Researcher: The target is SdhE, a bacterial FAD assembly factor, and the site spans a helical patch and its neighbouring loops. The binder is a helical minibinder of 65 residues.

Target sequence: MTGSGGDGTDTDLSRLRWGCRRGMRELDLLLLAFLERAYAAQPQNTRAAFRRLLRMPDPLLLEWLLGRCIPPDPELAHVVAEIRRTAAA

Starting binder: SEIEEKERFFRELLEIFNKLFVKYEDAMEAGDGRRAEALARALLQVHREFQKVYQIKKRLEAAAQ

In silico complex, binder last:
């Protein structure tokens, strides 16, 4: 009998890591860098926005993460900015 | 004003985008690839309209300086 739960657990991070693997090198590197370096320290609403971002179609992710345009949703725009900042660090 | 009009239209497009996204998520979770693909195309189209309105709004704000 095992309890399940928690945010930021190994199981949760494993699901997020899988979601970061889009099959495009540029996207994968940006998403994984943010997940490994910054995600755990983000506020709950930013972590939730990151999870929503991972569910977006790849063409939108590419446009946003390469800096070609900004997301319409302010919370998505914020997390995209944080991902790009993390990659530039 | 024209800026306020564009802001209202921007909010309407955001509502449409968010509703489409929920349906897209549902289709992906259901494994309905055909429906998910159609919804992804709709999301891309609405996003294109966002970018047009956003750029117009930015130019109007700059001109108002």
């Amino acid at each position: 009998m095992t309890g399940s739960g928690g945010d930021g657990t190994d199981t949760d991070l494993s699901r997020l890591r899988w979601g970061c693997r889009r099959g495009m090198r540029e996207l994968d590197l940006l998403l994984l860098a943010f997940l490994e370096r910054a995600y755990a320290a983000q506020p709950q609403n930013t972590r939730a926005a990151f999870r929503r971002l991972l569910r977006m179609p790849d063409p939108l992710l590419l446009e946003w993460l390469l800096g070609r345009c900004i997301p319409p949703d302010p919370e998505l725009a914020h997390v995209v900015a944080e991902i790009r900042r993390t990659a530039a660090a | 004003s024209e800026i306020e009009e564009k802001e209202r239209f921007f909010r309407e497009l955001l509502e449409i985008f968010n509703k489409l996204f929920v349906k897209y998520e549902d289709a992906m979770e259901a494994g309905d690839g055909r429906r998910a693909e159609a919804l992804a195309r709709a999301l891309l189209q609405v996003h294109r309209e966002f970018q047009k309105v956003y750029q117009i709004k930015k130019r109007l704000e700059a001109a108002a300086q």

Modeller: Every structure and outcome here is a computed prediction, with no binding measured. Each step is compared with the parent sequence, meaning the best design so far.

Researcher: Binder L43, in helix 2, rests on target P57. Does L43->F make the predicted association less stable?

Modeller: Yes, it does. The variant has no reliable placement on the target, and I suspect the rigid ring fits beside the proline less easily than leucine.

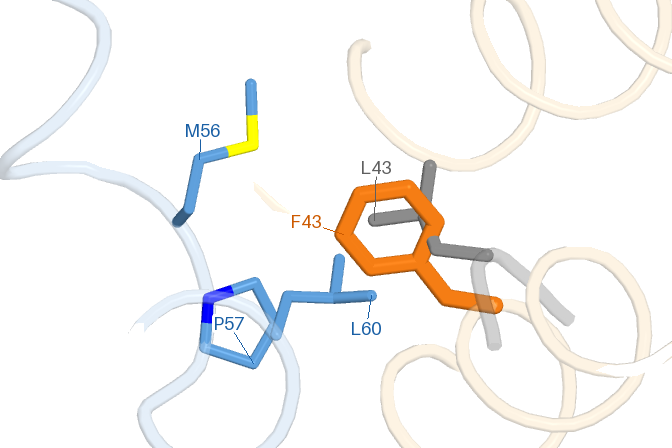
L43->F near target M56, P57 and L60, with the old side chain gray, the new one orange and target residues blue. In every panel, a dashed line is a polar contact in that particular model; the discussion ignores those that don't recur across predictions.

Researcher: Binder Y24, in helix 1, also lies against target P57. True or false: Y24->Q and the parent sequence are predicted to bind about equally?

Modeller: False; predicted binding is far worse, and the pose is uncertain. Aromatic rings often stack well on proline, and glutamine probably loses that fit.

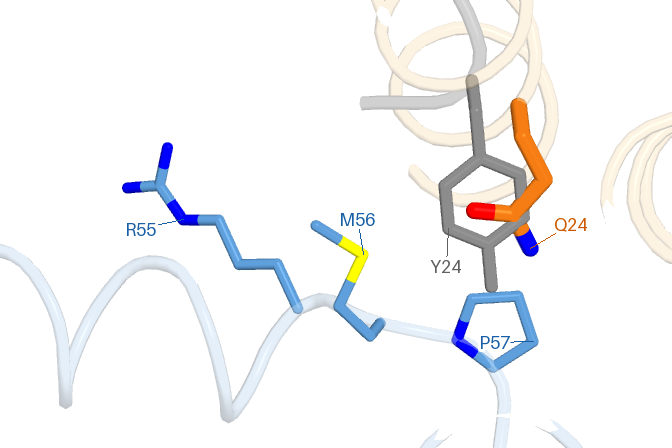
Y24->Q beside target R55, M56 and P57.

Researcher: Tell me whether Y24->V, at that same proline contact, affects binding.

Modeller: It seems to: modelled binding weakens greatly, with no dependable pose. Valine is hydrophobic, but likely too short to replace the ring.

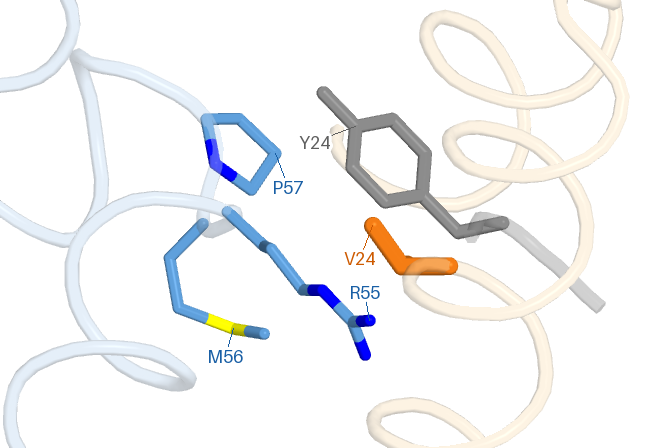
Y24->V with target R55, M56 and P57.

Researcher: Binder F21, in helix 1, touches target R52, R55 and M56. Does F21->D destabilize the modelled complex?

Modeller: Yes, predicted stability falls, and the new contacts are unclear. Aspartate could pair with an arginine, but apparently cannot replace a ring lying against methionine and the arginines' carbon chains.

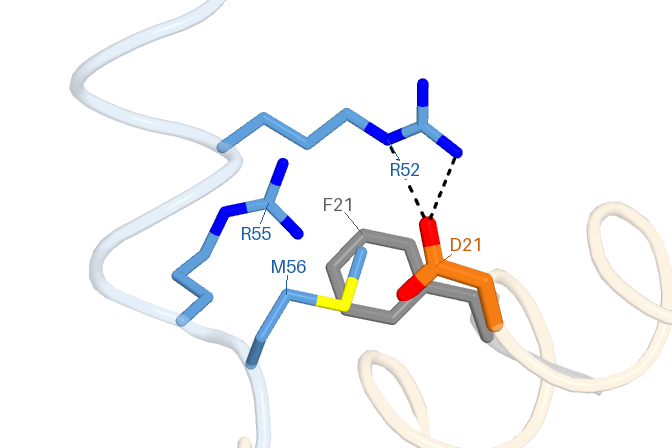
F21->D near target R52, R55 and M56.

Researcher: L43->Q puts an amide where the binder's leucine meets target P57. Predicted binding stays about equal: true or false?

Modeller: False; it is predicted to be worse. No convincing pose emerges, though a polar group plausibly suits the nonpolar proline ring poorly.

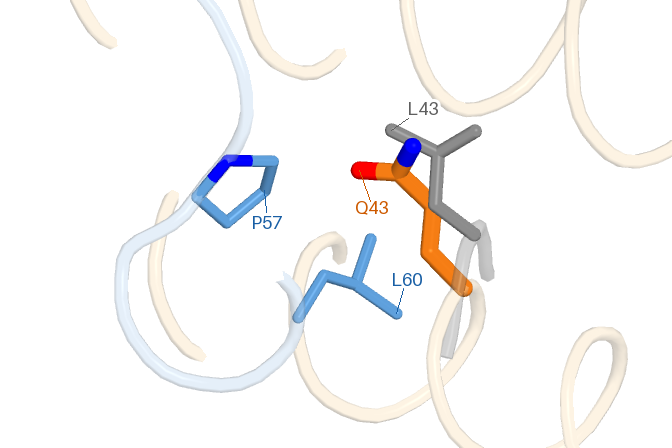
L43->Q beside target P57 and L60.

Researcher: Binder F17, in helix 1, nestles against target M56, L60 and W64. Tell me whether F17->Q affects binding.

Modeller: It appears to: computed binding weakens. The geometry is unresolved, but glutamine probably covers this hydrophobic patch less well.

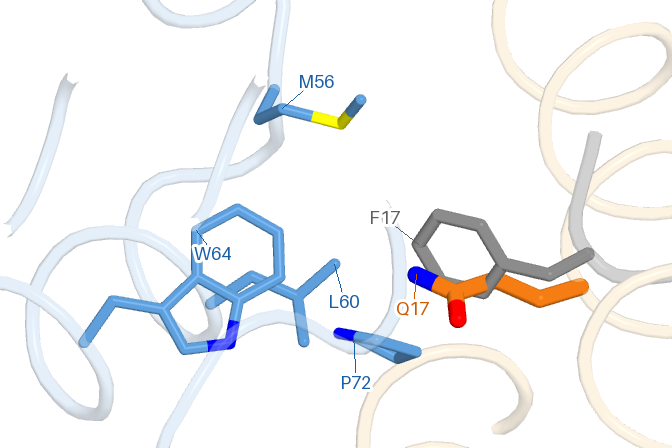
F17->Q among target M56, L60, W64 and P72.

Researcher: F17->V + Y24->L replaces the binder's rings on that patch and on target P57. Is the predicted association less stable?

Modeller: Yes, much less, with no trustworthy arrangement. Both changes keep hydrophobic character while removing flat surfaces, which may matter, but their effects cannot be separated.

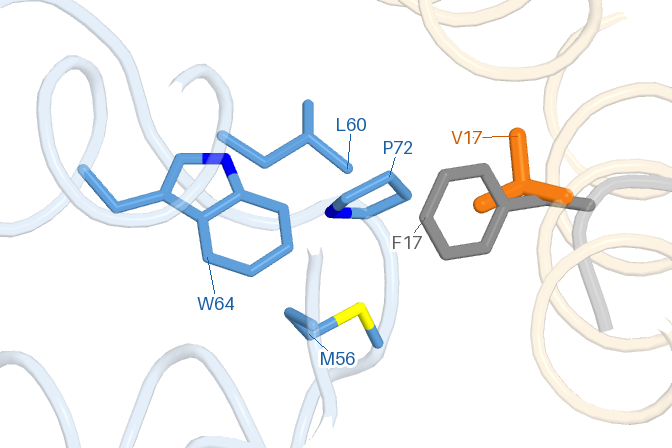
F17->V, with the variant overlaid on the earlier design's pose, near target M56, L60, W64 and P72.

Researcher: Consider N18->E + Q51->I. Binder N18, in helix 1, grazes target D73. Binder Q51, in helix 2, touches target C69 and hydrogen-bonds to the backbone of target I70. Is it true that predicted binding stays about equal?

Modeller: No; the variant is predicted to bind far worse, and its placement is doubtful. Glutamate might repel D73, and isoleucine's side chain cannot hydrogen-bond, but neither change can be blamed alone.

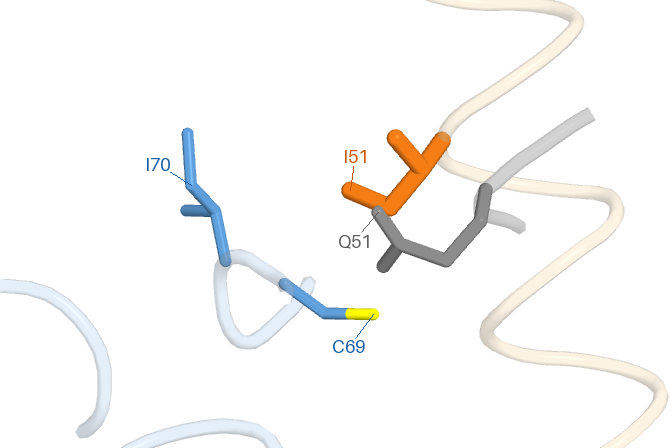
Q51->I beside target C69 and I70.

Researcher: Tell me whether Q51->L alone, at that contact with target C69 and I70, affects binding.

Modeller: It seems to: predicted binding weakens, without a clear pose. Leucine probably gives up the hydrogen bond without adding enough contact in return.

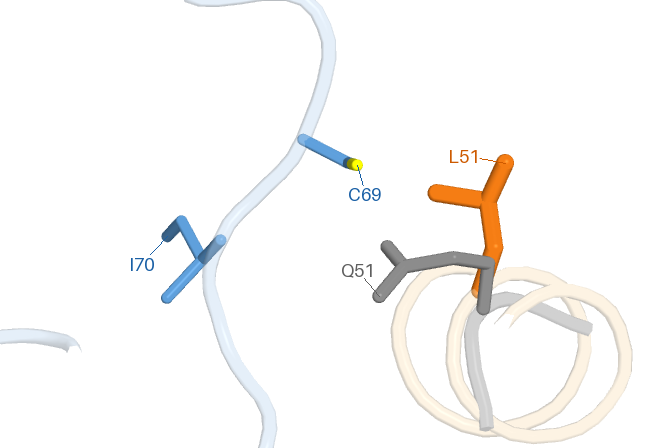
Q51->L with target C69 and I70.

Researcher: Binder L14, in helix 1, leans on target loop residues P72 and D73. Does L14->H make the modelled association less stable?

Modeller: Yes, by a wide margin. The new contacts are uncertain, but a polar, rigid histidine may follow the loop's surface less well than leucine.

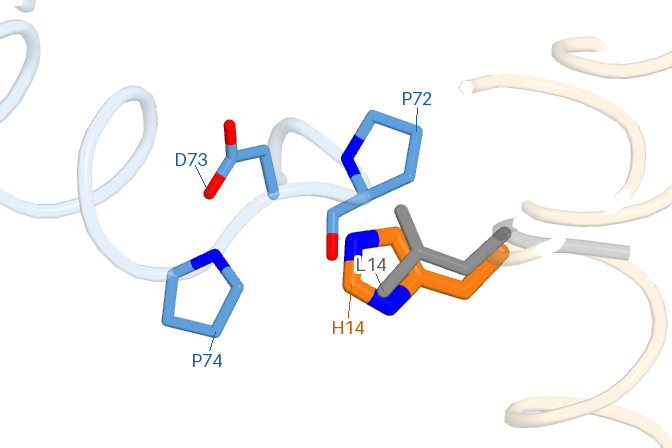
L14->H near target P72, D73 and P74.

Researcher: Y24->H offers target P57 a different ring. True or false: its predicted binding matches that of the parent sequence?

Modeller: False; predicted binding is worse, and the pose is unsettled. The loss is smaller than with glutamine or valine, so a small ring may partly substitute for tyrosine.

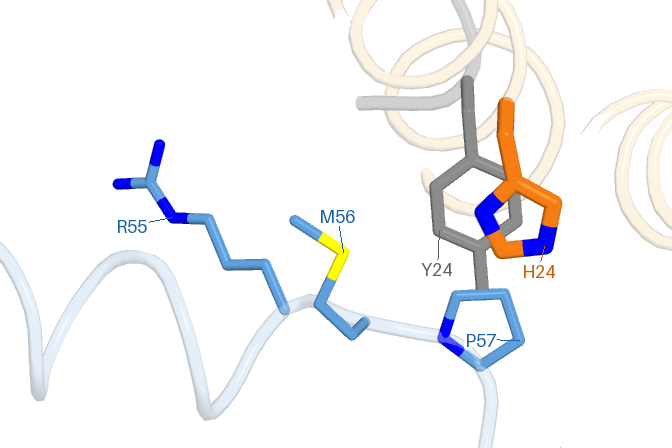
Y24->H alongside target R55, M56 and P57.

Researcher: F21->Y adds a hydroxyl to the binder ring touching target R52, R55 and M56. Tell me whether that affects binding.

Modeller: It appears to: modelled binding drops sharply. Without a credible pose, contacts cannot explain why this costs more than aspartate. The hydroxyl may be crowded or buried without a partner.

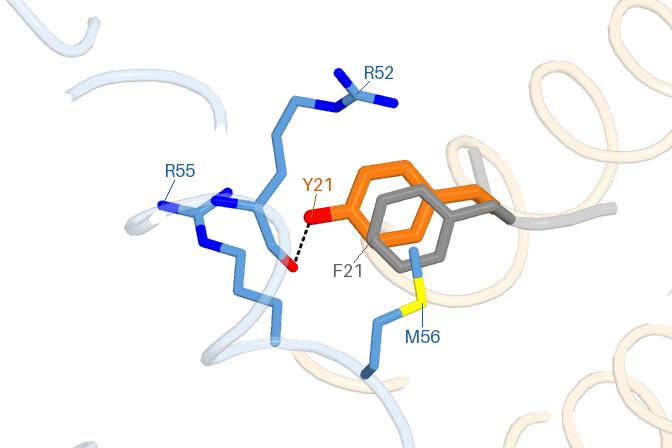
F21->Y beside target R52, R55 and M56.

Researcher: Y24->W enlarges the binder's ring on target P57. Does the predicted complex become less stable?

Modeller: Yes, far less, and no firm placement emerges. Tryptophan may be too bulky, suggesting that size and shape matter alongside aromatic character.

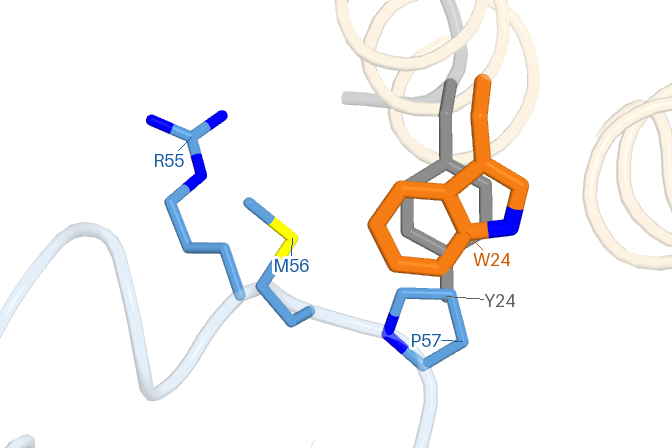
Y24->W near target R55, M56 and P57.

Researcher: The parent sequence is still the starting binder. Its H47, in helix 2, contacts target L60, W64, C69 and P72, and hydrogen-bonds to W64. True or false: H47->S leaves predicted binding about equal?

Modeller: False; predicted binding is far better, and this becomes the parent sequence. Serine keeps the hydrogen bond to W64 while shedding histidine's packing. Binder L44 now touches target E63, and binder R48 forms a salt bridge with it. Meanwhile, binder F21 leaves target R52, and target R55 loses its packing with binder E25 and its salt bridge with binder E29. The smaller residue probably lets helix 2 settle more comfortably against the target.

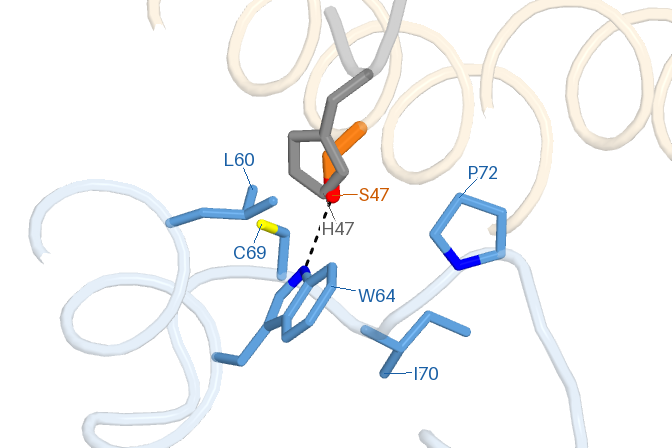
H47->S among target L60, W64, C69, I70 and P72.

Researcher: With S47 in place, tell me whether L43->Y, at the binder's contact with target P57, affects binding.

Modeller: It seems to: computed binding weakens greatly, so leucine stays. The pose is unreliable, but as with phenylalanine, there may be too little room for a ring.

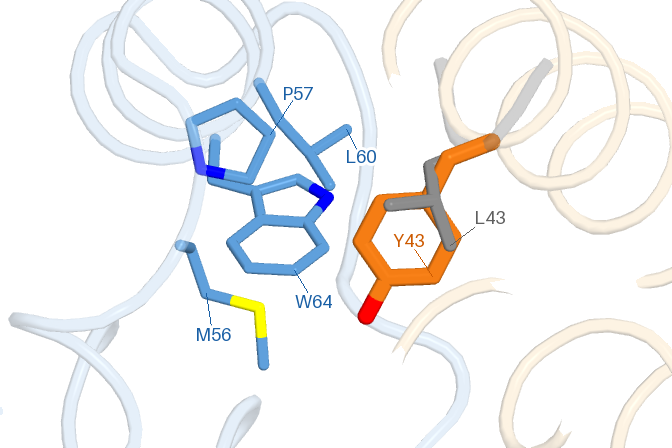
L43->Y near target M56, P57, L60 and W64.

Researcher: Binder Q51 still touches target C69 and hydrogen-bonds to the target's I70 backbone. Does Q51->Y make the predicted association less stable?

Modeller: No, it becomes more stable in the prediction, and the change is kept. Tyrosine loses that hydrogen bond but lies along target R68, C69 and I70. Its broad ring probably repays the loss in a way leucine does not, although the leucine variant also differs by having H47.

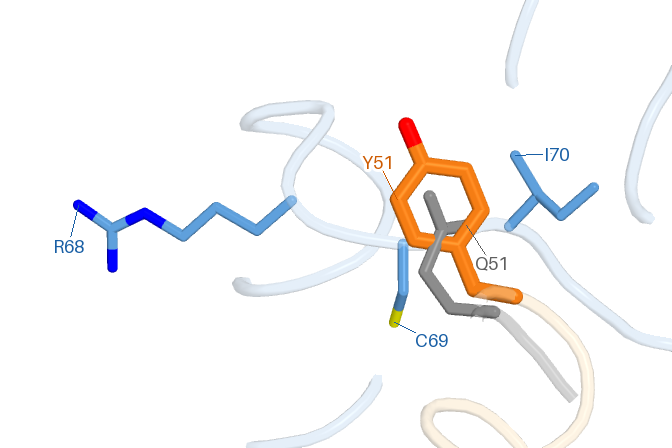
Q51->Y beside target R68, C69 and I70.

Researcher: F10->M + L20->I alters two binder residues in helix 1, neither in consistent contact with the target. True or false: predicted binding stays about equal?

Modeller: False; the variant is predicted to bind better, and both changes are kept. Neither new residue holds a target contact, so contacts don't explain the gain. Packing within the binder might improve, but neither change can be credited alone.

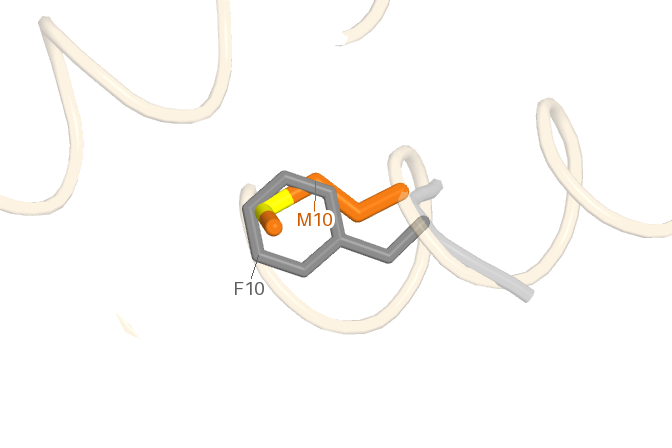
F10->M, with no target residue near enough to draw.

Researcher: Which design ranks highest overall?

Modeller: The one carrying F10->M + L20->I + H47->S + Q51->Y. It ranks far above the start, and its interface is predicted with confidence.

Final binder: SEIEEKERFMRELLEIFNKIFVKYEDAMEAGDGRRAEALARALLQVSREFYKVYQIKKRLEAAAQ

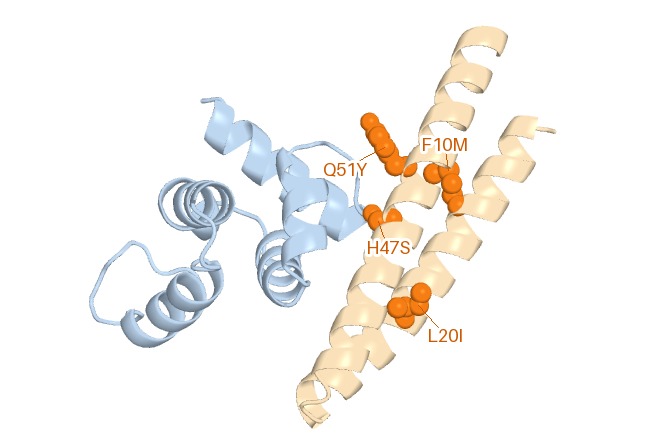
The whole final complex, with the target pale blue, the binder pale orange and side chains differing from the start as orange spheres.

Researcher: What does this target want from a binder?

Modeller: The predictions favor closely fitted, largely nonpolar contacts. On binder helix 1, that means leucine at 14 against target P72 and D73, phenylalanine at 17 on target M56, L60, W64 and P72, and phenylalanine at 21 against target R55 and M56. Target P57 is best covered by tyrosine at binder position 24 and leucine at 43, with binder A40 alongside.

On helix 2, they favor a small hydrogen-bonding residue at 47, where serine reaches target W64 and, in the final design, the I70 backbone. With it comes tyrosine at 51, along the target loop. Binder L44, F50 and Y54 add packing, while binder E25 and R48 form salt bridges with target R55 and E63 respectively, though no step varies these residues.

The predictions disfavor rings at 43, histidine at 14 or 47, and polar replacements at 17, 21 or 43. Even an added hydroxyl at 21 is costly, and both smaller and larger residues fall short of tyrosine at 24.